# An antibody Fv against a bacterial DUF7710 domain

A tryptophan in one of the target's helices is the landmark of this site, which combines nonpolar side chains with several aspartates. The target is a bacterial DUF7710 domain-containing protein, and the binder is an antibody Fv.

Target: MNQTDAVWVFHGADARFASAVFRERSQAIAWIERHALSGVLTVYPLDISVYDWALANGHFKPKSQAQSEARFIGAFSSAAQAHLHFENGRAE

Starting design: VH: QVQLVQSGAEVKKPGSSVKVSCKASGGDAIYLAVSWVRQAPGQGLEYLGYIIIYSGSTRYNQKFKGRVTITADKSTSTAYMELSSLRSEDTAVYYCARMPIDPLSNNDDFYWGQGTMVTVSS VL: DVVMTQSPLSLPVTLGQPASISCRSSQSLDFDDLDTLLYWFQQRPGQSPRRLIYKASNRDSGVPDRFSGSGSGTDFTLKISRVEAEDVGVYYCMQTRSSPPTFGQGTKLEIK

A model of the two together, with the target as the first chain:
Amino acid sequence: MNQTDAVWVFHGADARFASAVFRERSQAIAWIERHALSGVLTVYPLDISVYDWALANGHFKPKSQAQSEARFIGAFSSAAQAHLHFENGRAE
Amino acid sequence: QVQLVQSGAEVKKPGSSVKVSCKASGGDAIYLAVSWVRQAPGQGLEYLGYIIIYSGSTRYNQKFKGRVTITADKSTSTAYMELSSLRSEDTAVYYCARMPIDPLSNNDDFYWGQGTMVTVSS
Amino acid sequence: DVVMTQSPLSLPVTLGQPASISCRSSQSLDFDDLDTLLYWFQQRPGQSPRRLIYKASNRDSGVPDRFSGSGSGTDFTLKISRVEAEDVGVYYCMQTRSSPPTFGQGTKLEIK
């Protein structure tokens, strides 16, 4: 059994919040397919923020003081995280 | 590309502490994670933890939590590892390294510093 | 922690002959269908470690093509097709699939 240092998070197309978190991508995909869901399934490493992950992996470099402040860090997201788009239960 | 240059060898008595520095230069080194790894004489490699120099965020190997403190000064692009309550079994070469820190890490440059010998003896 | 077990621990080889080093992990190093998070390092005498192979089978820049890595799941192999004098040193496998990163014990390659 693999240790979980990353999780897959599903955000439905019209949802305010993520609706499910899975240890295994295959289990997330099975759930999305079973219910014919539309949205985005994204992988998140554990115990590291997306901001810090993007810095450490060269996906982001702050260009201003504002990009190092709490509001920016707390809202940070990155398209560089591996993700899958679904439409009616089918990967696009 | 990125170079990691460490401070010089240290000889310490049991019960004291040691602080090793690692200056990162070249490229965008302050944005990257710097890991610390040690190698006792004739032994394998053991991970201590990492710091992201820019943000100061750290992660420790639970085995060393409480004895190891990793810090950084982003104005000098320098990471530091301090190990307290030293014992003879802490005698090792201490490396800083750029290496993957999570299963989603890139395969960008992979460097080790030159190593810092720390000898703990009475 | 993920336990990494290398064999052999000592590997005397005649110049020009092949060498093979095995590494096994206590659990799968595959991250879904994406990557296999296994790395090989070479540590020449008196030097710091140098990466040879990343993600099980990809040769690092500047590494001769006589080095190859293979494997998935829990079983991995580093092969040197023709050993040269400069290949003397200790070889380590390392995993980053699960925190903390862990290393094999090392395999000392010597010319006999």

None of these binders has been made or assayed; all structures and outcomes are computed. Numbering is sequential along each chain. Binder residues are marked VH or VL, and unmarked residues belong to the target.

## The CDR-L1 and CDR-H2 contacts

The first mutant combines VL Q27T and L34G. VL Gln27 touches Asn2 and hydrogen-bonds to the Gln3 backbone, while VL Leu34 rests on Trp8. Predicted binding is about unchanged, and the starting design remains the parent sequence. Neither replacement keeps a steady contact, suggesting that these interactions contribute little here.

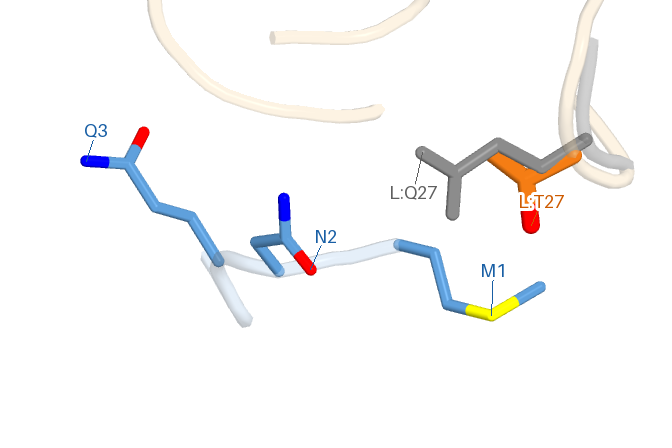
VL Q27T beside Asn2 and Gln3, with the old side chain gray, the new one orange and target residues blue. Each close-up shows one of several predicted models, with close polar atoms joined by dashes; the text goes by what most predictions agree on, which may be fewer bonds.

VH S55N and S105A alter serines that respectively hydrogen-bond to Asp52 and graze Asn57. This mutant scores below the parent sequence. Both contacts survive, but others with Leu55, Asp47 and Pro45 disappear, perhaps through small adjustments of the loops.

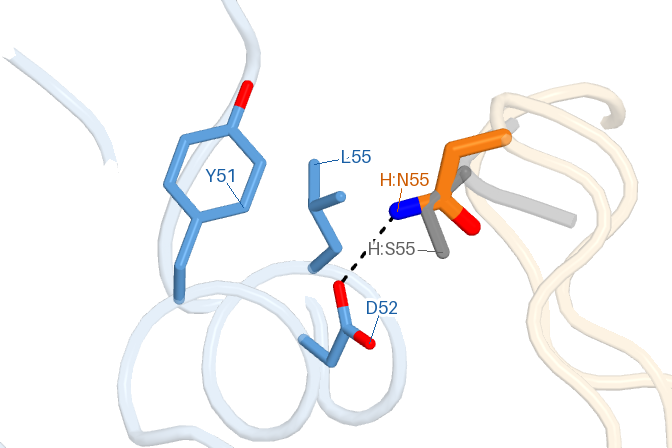
VH S55N near Tyr51, Asp52 and Leu55.

## CDR-H3 along Pro45 and Asn57

VH D102T, N106E and D108L come with VL S99Y. Beforehand, VH Asp102 touches Pro45, VH Asn106 hydrogen-bonds to Asn57 and His59, VH Asp108 grazes Asn57, and the VL Ser99 backbone bonds to Asp5. The set is predicted to strengthen binding and enters the parent sequence.

VH Thr102 now reaches Ile48 as well as Pro45, and VH Leu108 lies against Asn57. VH Glu106 retains bonds to Asn57 and His59, while VL Tyr99 only brushes Asp5. Replacing a carboxylate beside nonpolar residues plausibly helps, though no edit is isolated.

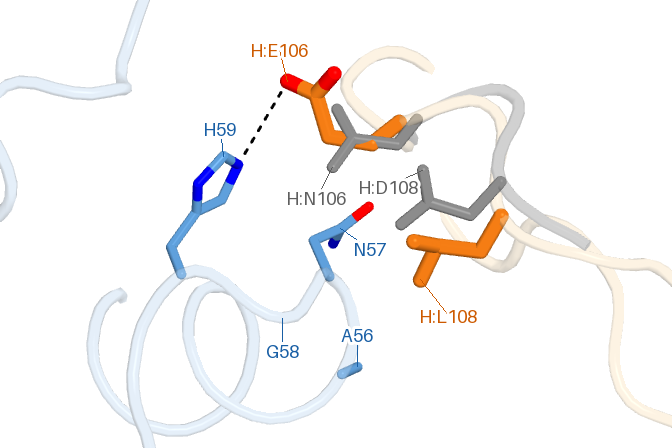
VH N106E and D108L beside Asn57 and His59.

## The Leu55 and Pro62 surface

VH Y54H and P103V accompany the reversions VH T102D and VL Y99S. VH Tyr54 covers Leu55 and Pro62 and bonds to Ser68, VH Pro103 meets Asp5 and Ala6, and the reverted positions hold the contacts just described. By the model, this mutant is far less likely to bind. VH His54 preserves the tyrosine's contacts, but VH Asp102 loses Ile48 and VH Val103 loses Ala6, so poorer CDR-H3 packing is a likely contributor.

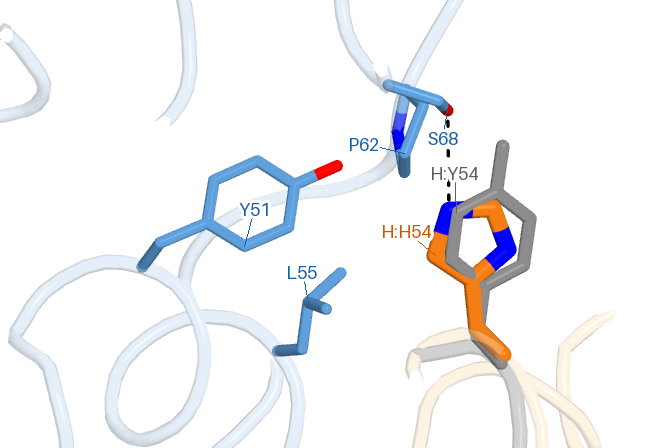
VH Y54H among Leu55, Pro62 and Ser68.

VH Y54F removes the hydroxyl that bonds to Ser68, and VL Q27S shortens the side chain against Asn2 and Gln3. Together they are predicted to weaken binding. VH Phe54 keeps its packing without the hydrogen bond, and VL Ser27 hardly reaches Asn2. The earlier tolerance of VL Q27T points tentatively to the missing hydroxyl.

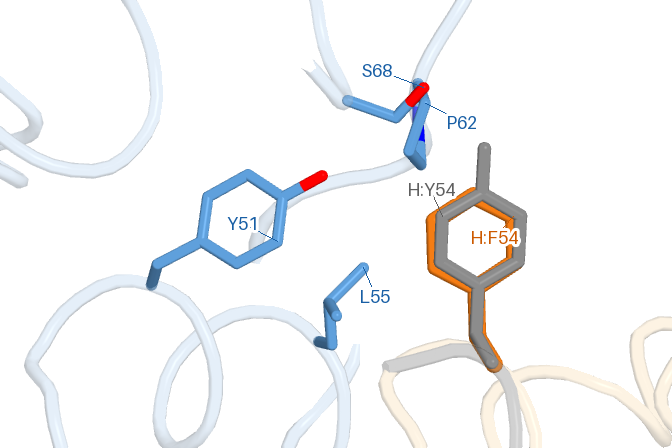
VH Y54F facing Leu55, Pro62 and Ser68.

The next mutant carries VH Y31M, Y54T, S55G and P103A. Both tyrosines touch Leu55 and Pro62, with VH Tyr31 also on Lys61; the serine bonds to Asp52, and the proline meets Asp5 and Ala6. It scores far below the parent sequence. VH Met31 and VH Gly55 have no steady contacts, VH Thr54 keeps only Leu55, and the salt bridge from VH Asp28 to Lys61 disappears. Lost aromatic coverage probably accounts for part of the drop.

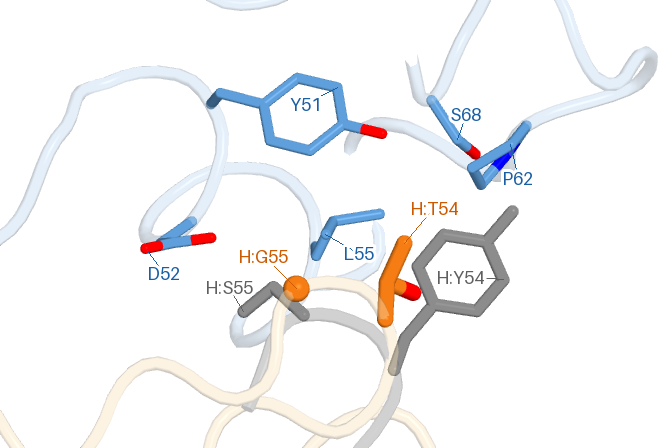
VH Y54T and S55G near Asp52, Leu55 and Pro62.

## CDR-L3 and the acidic pair Asp5 and Asp47

VL Q27L and Y99K replace the glutamine on Asn2 and Gln3 and the tyrosine grazing Asp5. The model makes this mutant less likely to bind. VL Leu27 keeps only Asn2. VL Lys99 forms salt bridges with Asp5 and Asp47, but VH Arg59 loses its own to Asp5, suggesting competition between the cations.

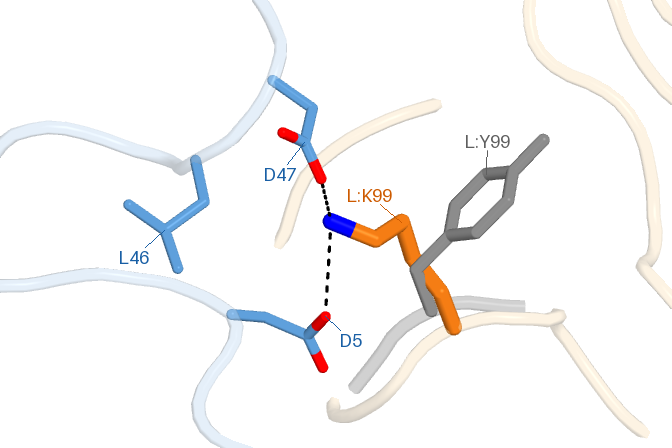
VL Y99K beside Asp5, Leu46 and Asp47.

VH T102D with VL Y99R changes the threonine on Pro45 and Ile48 and the same lightly engaged tyrosine. The pair scores below the parent sequence. VH Asp102 misses Ile48, and VL Arg99 takes over the Asp5 salt bridge from VH Arg59. Either change could be responsible.

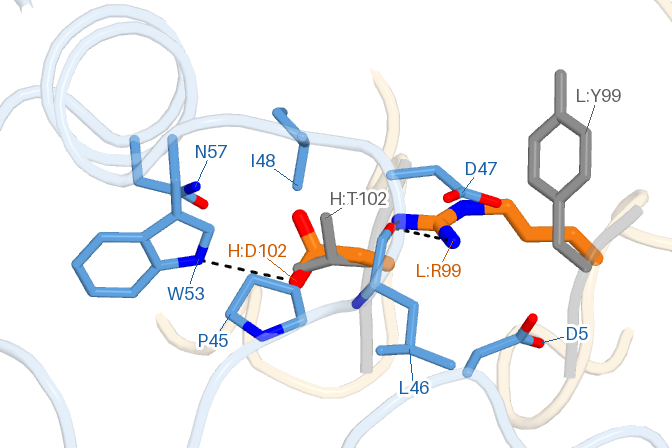
VL Y99R and VH T102D around Asp5, Pro45 and Ile48.

VH T102N, again with VL Y99R, puts a neutral amide in place of the threonine on Pro45 and Ile48. Binding is predicted to weaken. VH Asn102 only skims those residues, and VH Arg59 again loses Asp5 as VL Arg99 engages it. Negative charge at VH position 102 therefore cannot explain both results.

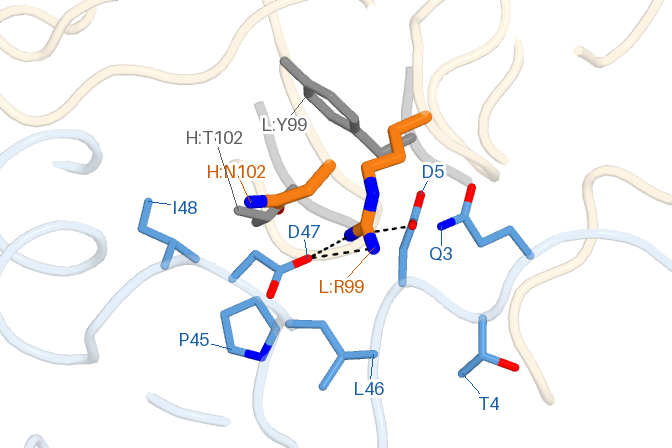
VL Y99R and VH T102N around Asp5, Pro45, Asp47 and Ile48.

VH M99L and VL P101Y change residues with no steady target contact. This mutant scores above the parent sequence and replaces it. VL Tyr101 hydrogen-bonds to Asp5, VL Arg97 gains a backbone bond there, and VH Thr102 reaches Trp53. A neutral donor may suit Asp5 because it leaves the VH Arg59 salt bridge intact. VH Leu99 stays off the target but could help indirectly.

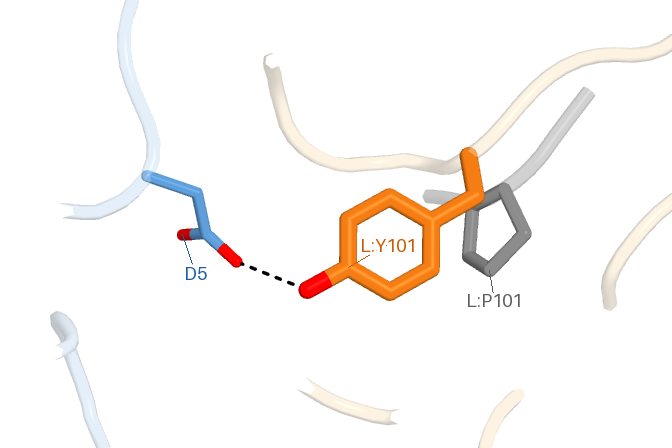
VL P101Y next to Asp5.

## Around Asp52 and Trp53

VH S55T, T102D and N107S are combined with VL Y99S. VH Ser55 bonds to Asp52, VH Thr102 touches Pro45, Ile48 and Trp53, VH Asn107 has no steady contact, and VL Tyr99 grazes Asp5. Predicted binding weakens sharply. VH Asp102 hydrogen-bonds to Trp53 but loses Ile48, and VH Leu104 loses its backbone bond to Trp53. New polar contacts, including those from VL Ser99 to Asp5, apparently cannot compensate.

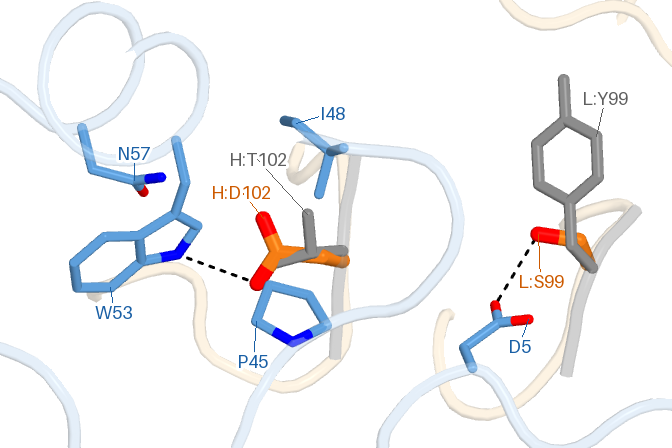
VH T102D and VL Y99S near Asp5, Pro45, Ile48 and Trp53.

VH S55T next pairs with VL L37N, editing the serine on Asp52 and a leucine without steady contact. The mutant scores about level with the parent sequence, which is retained. VH Thr55 keeps the hydrogen bond and adds packing against Tyr51 and Asp52. VH Leu104 loses Pro45 and Trp53, so gains and losses may cancel.

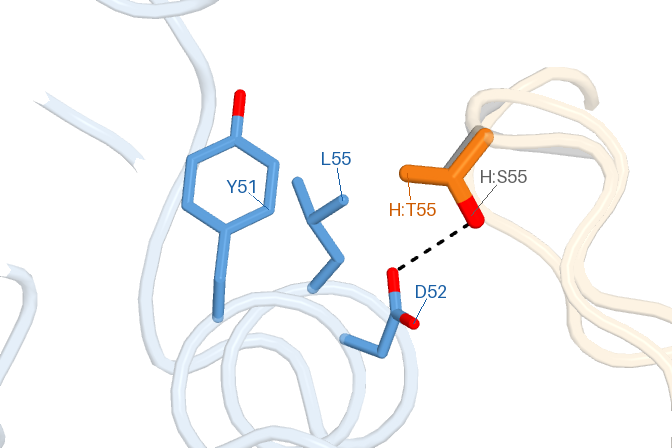
VH S55T beside Tyr51, Asp52 and Leu55.

VH I52H, R59N and L104I come with VL D33E. VH Ile52 rests on Asp52 and Ala56, and VH Leu104 on Val43, Pro45 and Trp53. Salt bridges link VH Arg59 to Asp5 and Asp47, and VL Asp33 to Arg25. By the model, binding becomes far less likely. The pose shifts, and VH Asn59 and VH Ile104 have no steady contacts, although VH His52 and VL Glu33 remain engaged. Lost charge pairing and altered side-chain branching are both plausible causes.

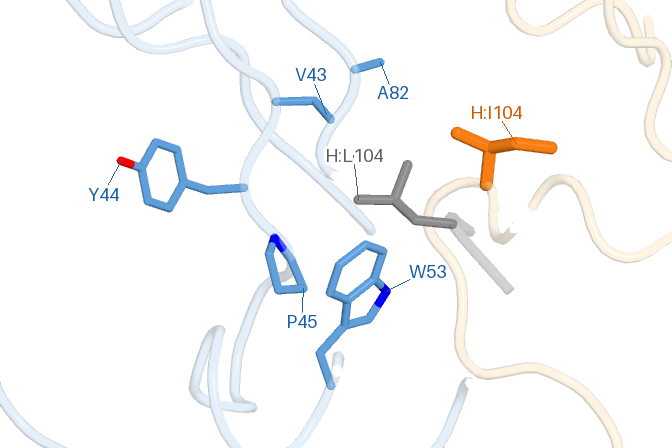
VH L104I near Val43, Pro45 and Trp53.

VH V34I and S55T alter a valine with no steady contact and the serine bonded to Asp52. Predicted binding holds about steady, and neither edit is kept. VH Thr55 again preserves the bond and touches Tyr51, making it an unlikely cause of the large drop in the mutant that also carries VH T102D.

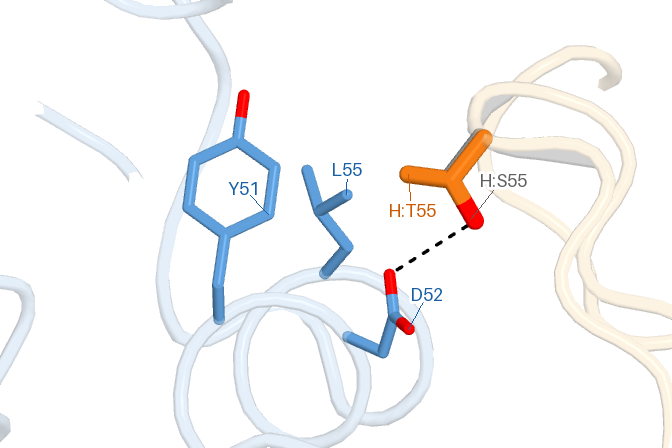
VH S55T with Tyr51, Asp52 and Leu55.

VH T102Y and VL S98Y enlarge the threonine on Pro45, Ile48 and Trp53 and a serine bonded to Gln3. The result scores far below the parent sequence. VH Tyr102 adds contacts with Asp5 and Leu46, while VL Tyr98 trades Gln3 for Asn2 and Thr4. Packing elsewhere on Asp47, Ala6 and Val43 is lost, suggesting that the rings displace their neighbours.

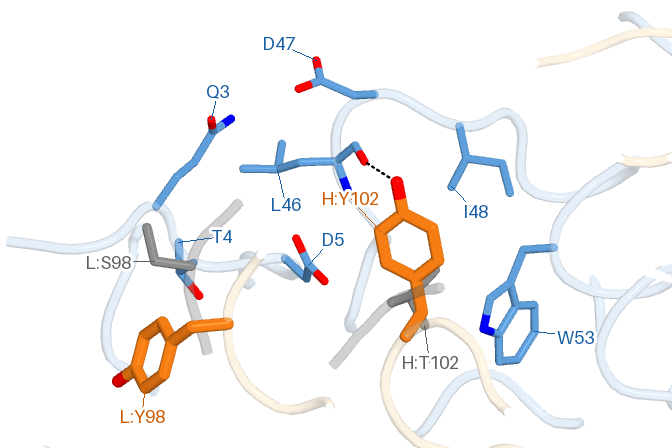
VH T102Y and VL S98Y around Gln3, Asp5, Leu46 and Trp53.

## The whole interface

The best design carries VH M99L, D102T, N106E and D108L with VL S99Y and P101Y. It scores far above the starting design, and its interface is predicted with confidence.

Final design: VH: QVQLVQSGAEVKKPGSSVKVSCKASGGDAIYLAVSWVRQAPGQGLEYLGYIIIYSGSTRYNQKFKGRVTITADKSTSTAYMELSSLRSEDTAVYYCARLPITPLSENLDFYWGQGTMVTVSS VL: DVVMTQSPLSLPVTLGQPASISCRSSQSLDFDDLDTLLYWFQQRPGQSPRRLIYKASNRDSGVPDRFSGSGSGTDFTLKISRVEAEDVGVYYCMQTRSYPYTFGQGTKLEIK

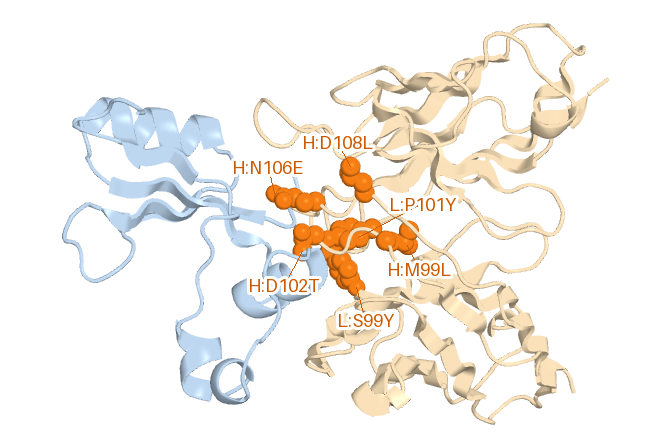
The final complex, with the target pale blue, the binder pale orange and side chains that differ from the start as orange spheres.

Because the edits come in groups, preferences at single positions remain inferences. The predictions favor compact, uncharged CDR-H3 side chains: VH Thr102 and VH Leu104 around Pro45 and Trp53, and VH Pro103 on Asp5 and Ala6. They favor aromatic cover of Leu55 and Pro62 by VH Tyr31 and VH Tyr54, with a hydrogen bond to Ser68, and serine or threonine at VH position 55 for Asp52. VH Glu106 holds Asn57 and His59. At the acidic pair, they favor the charge of VH Arg59, supported by a neutral donor such as VL Tyr101.

The changes to avoid, by these predictions, are a competing cation at VL position 99, removal of the VH aromatics or VH Arg59, and aspartate, asparagine or tyrosine at VH position 102.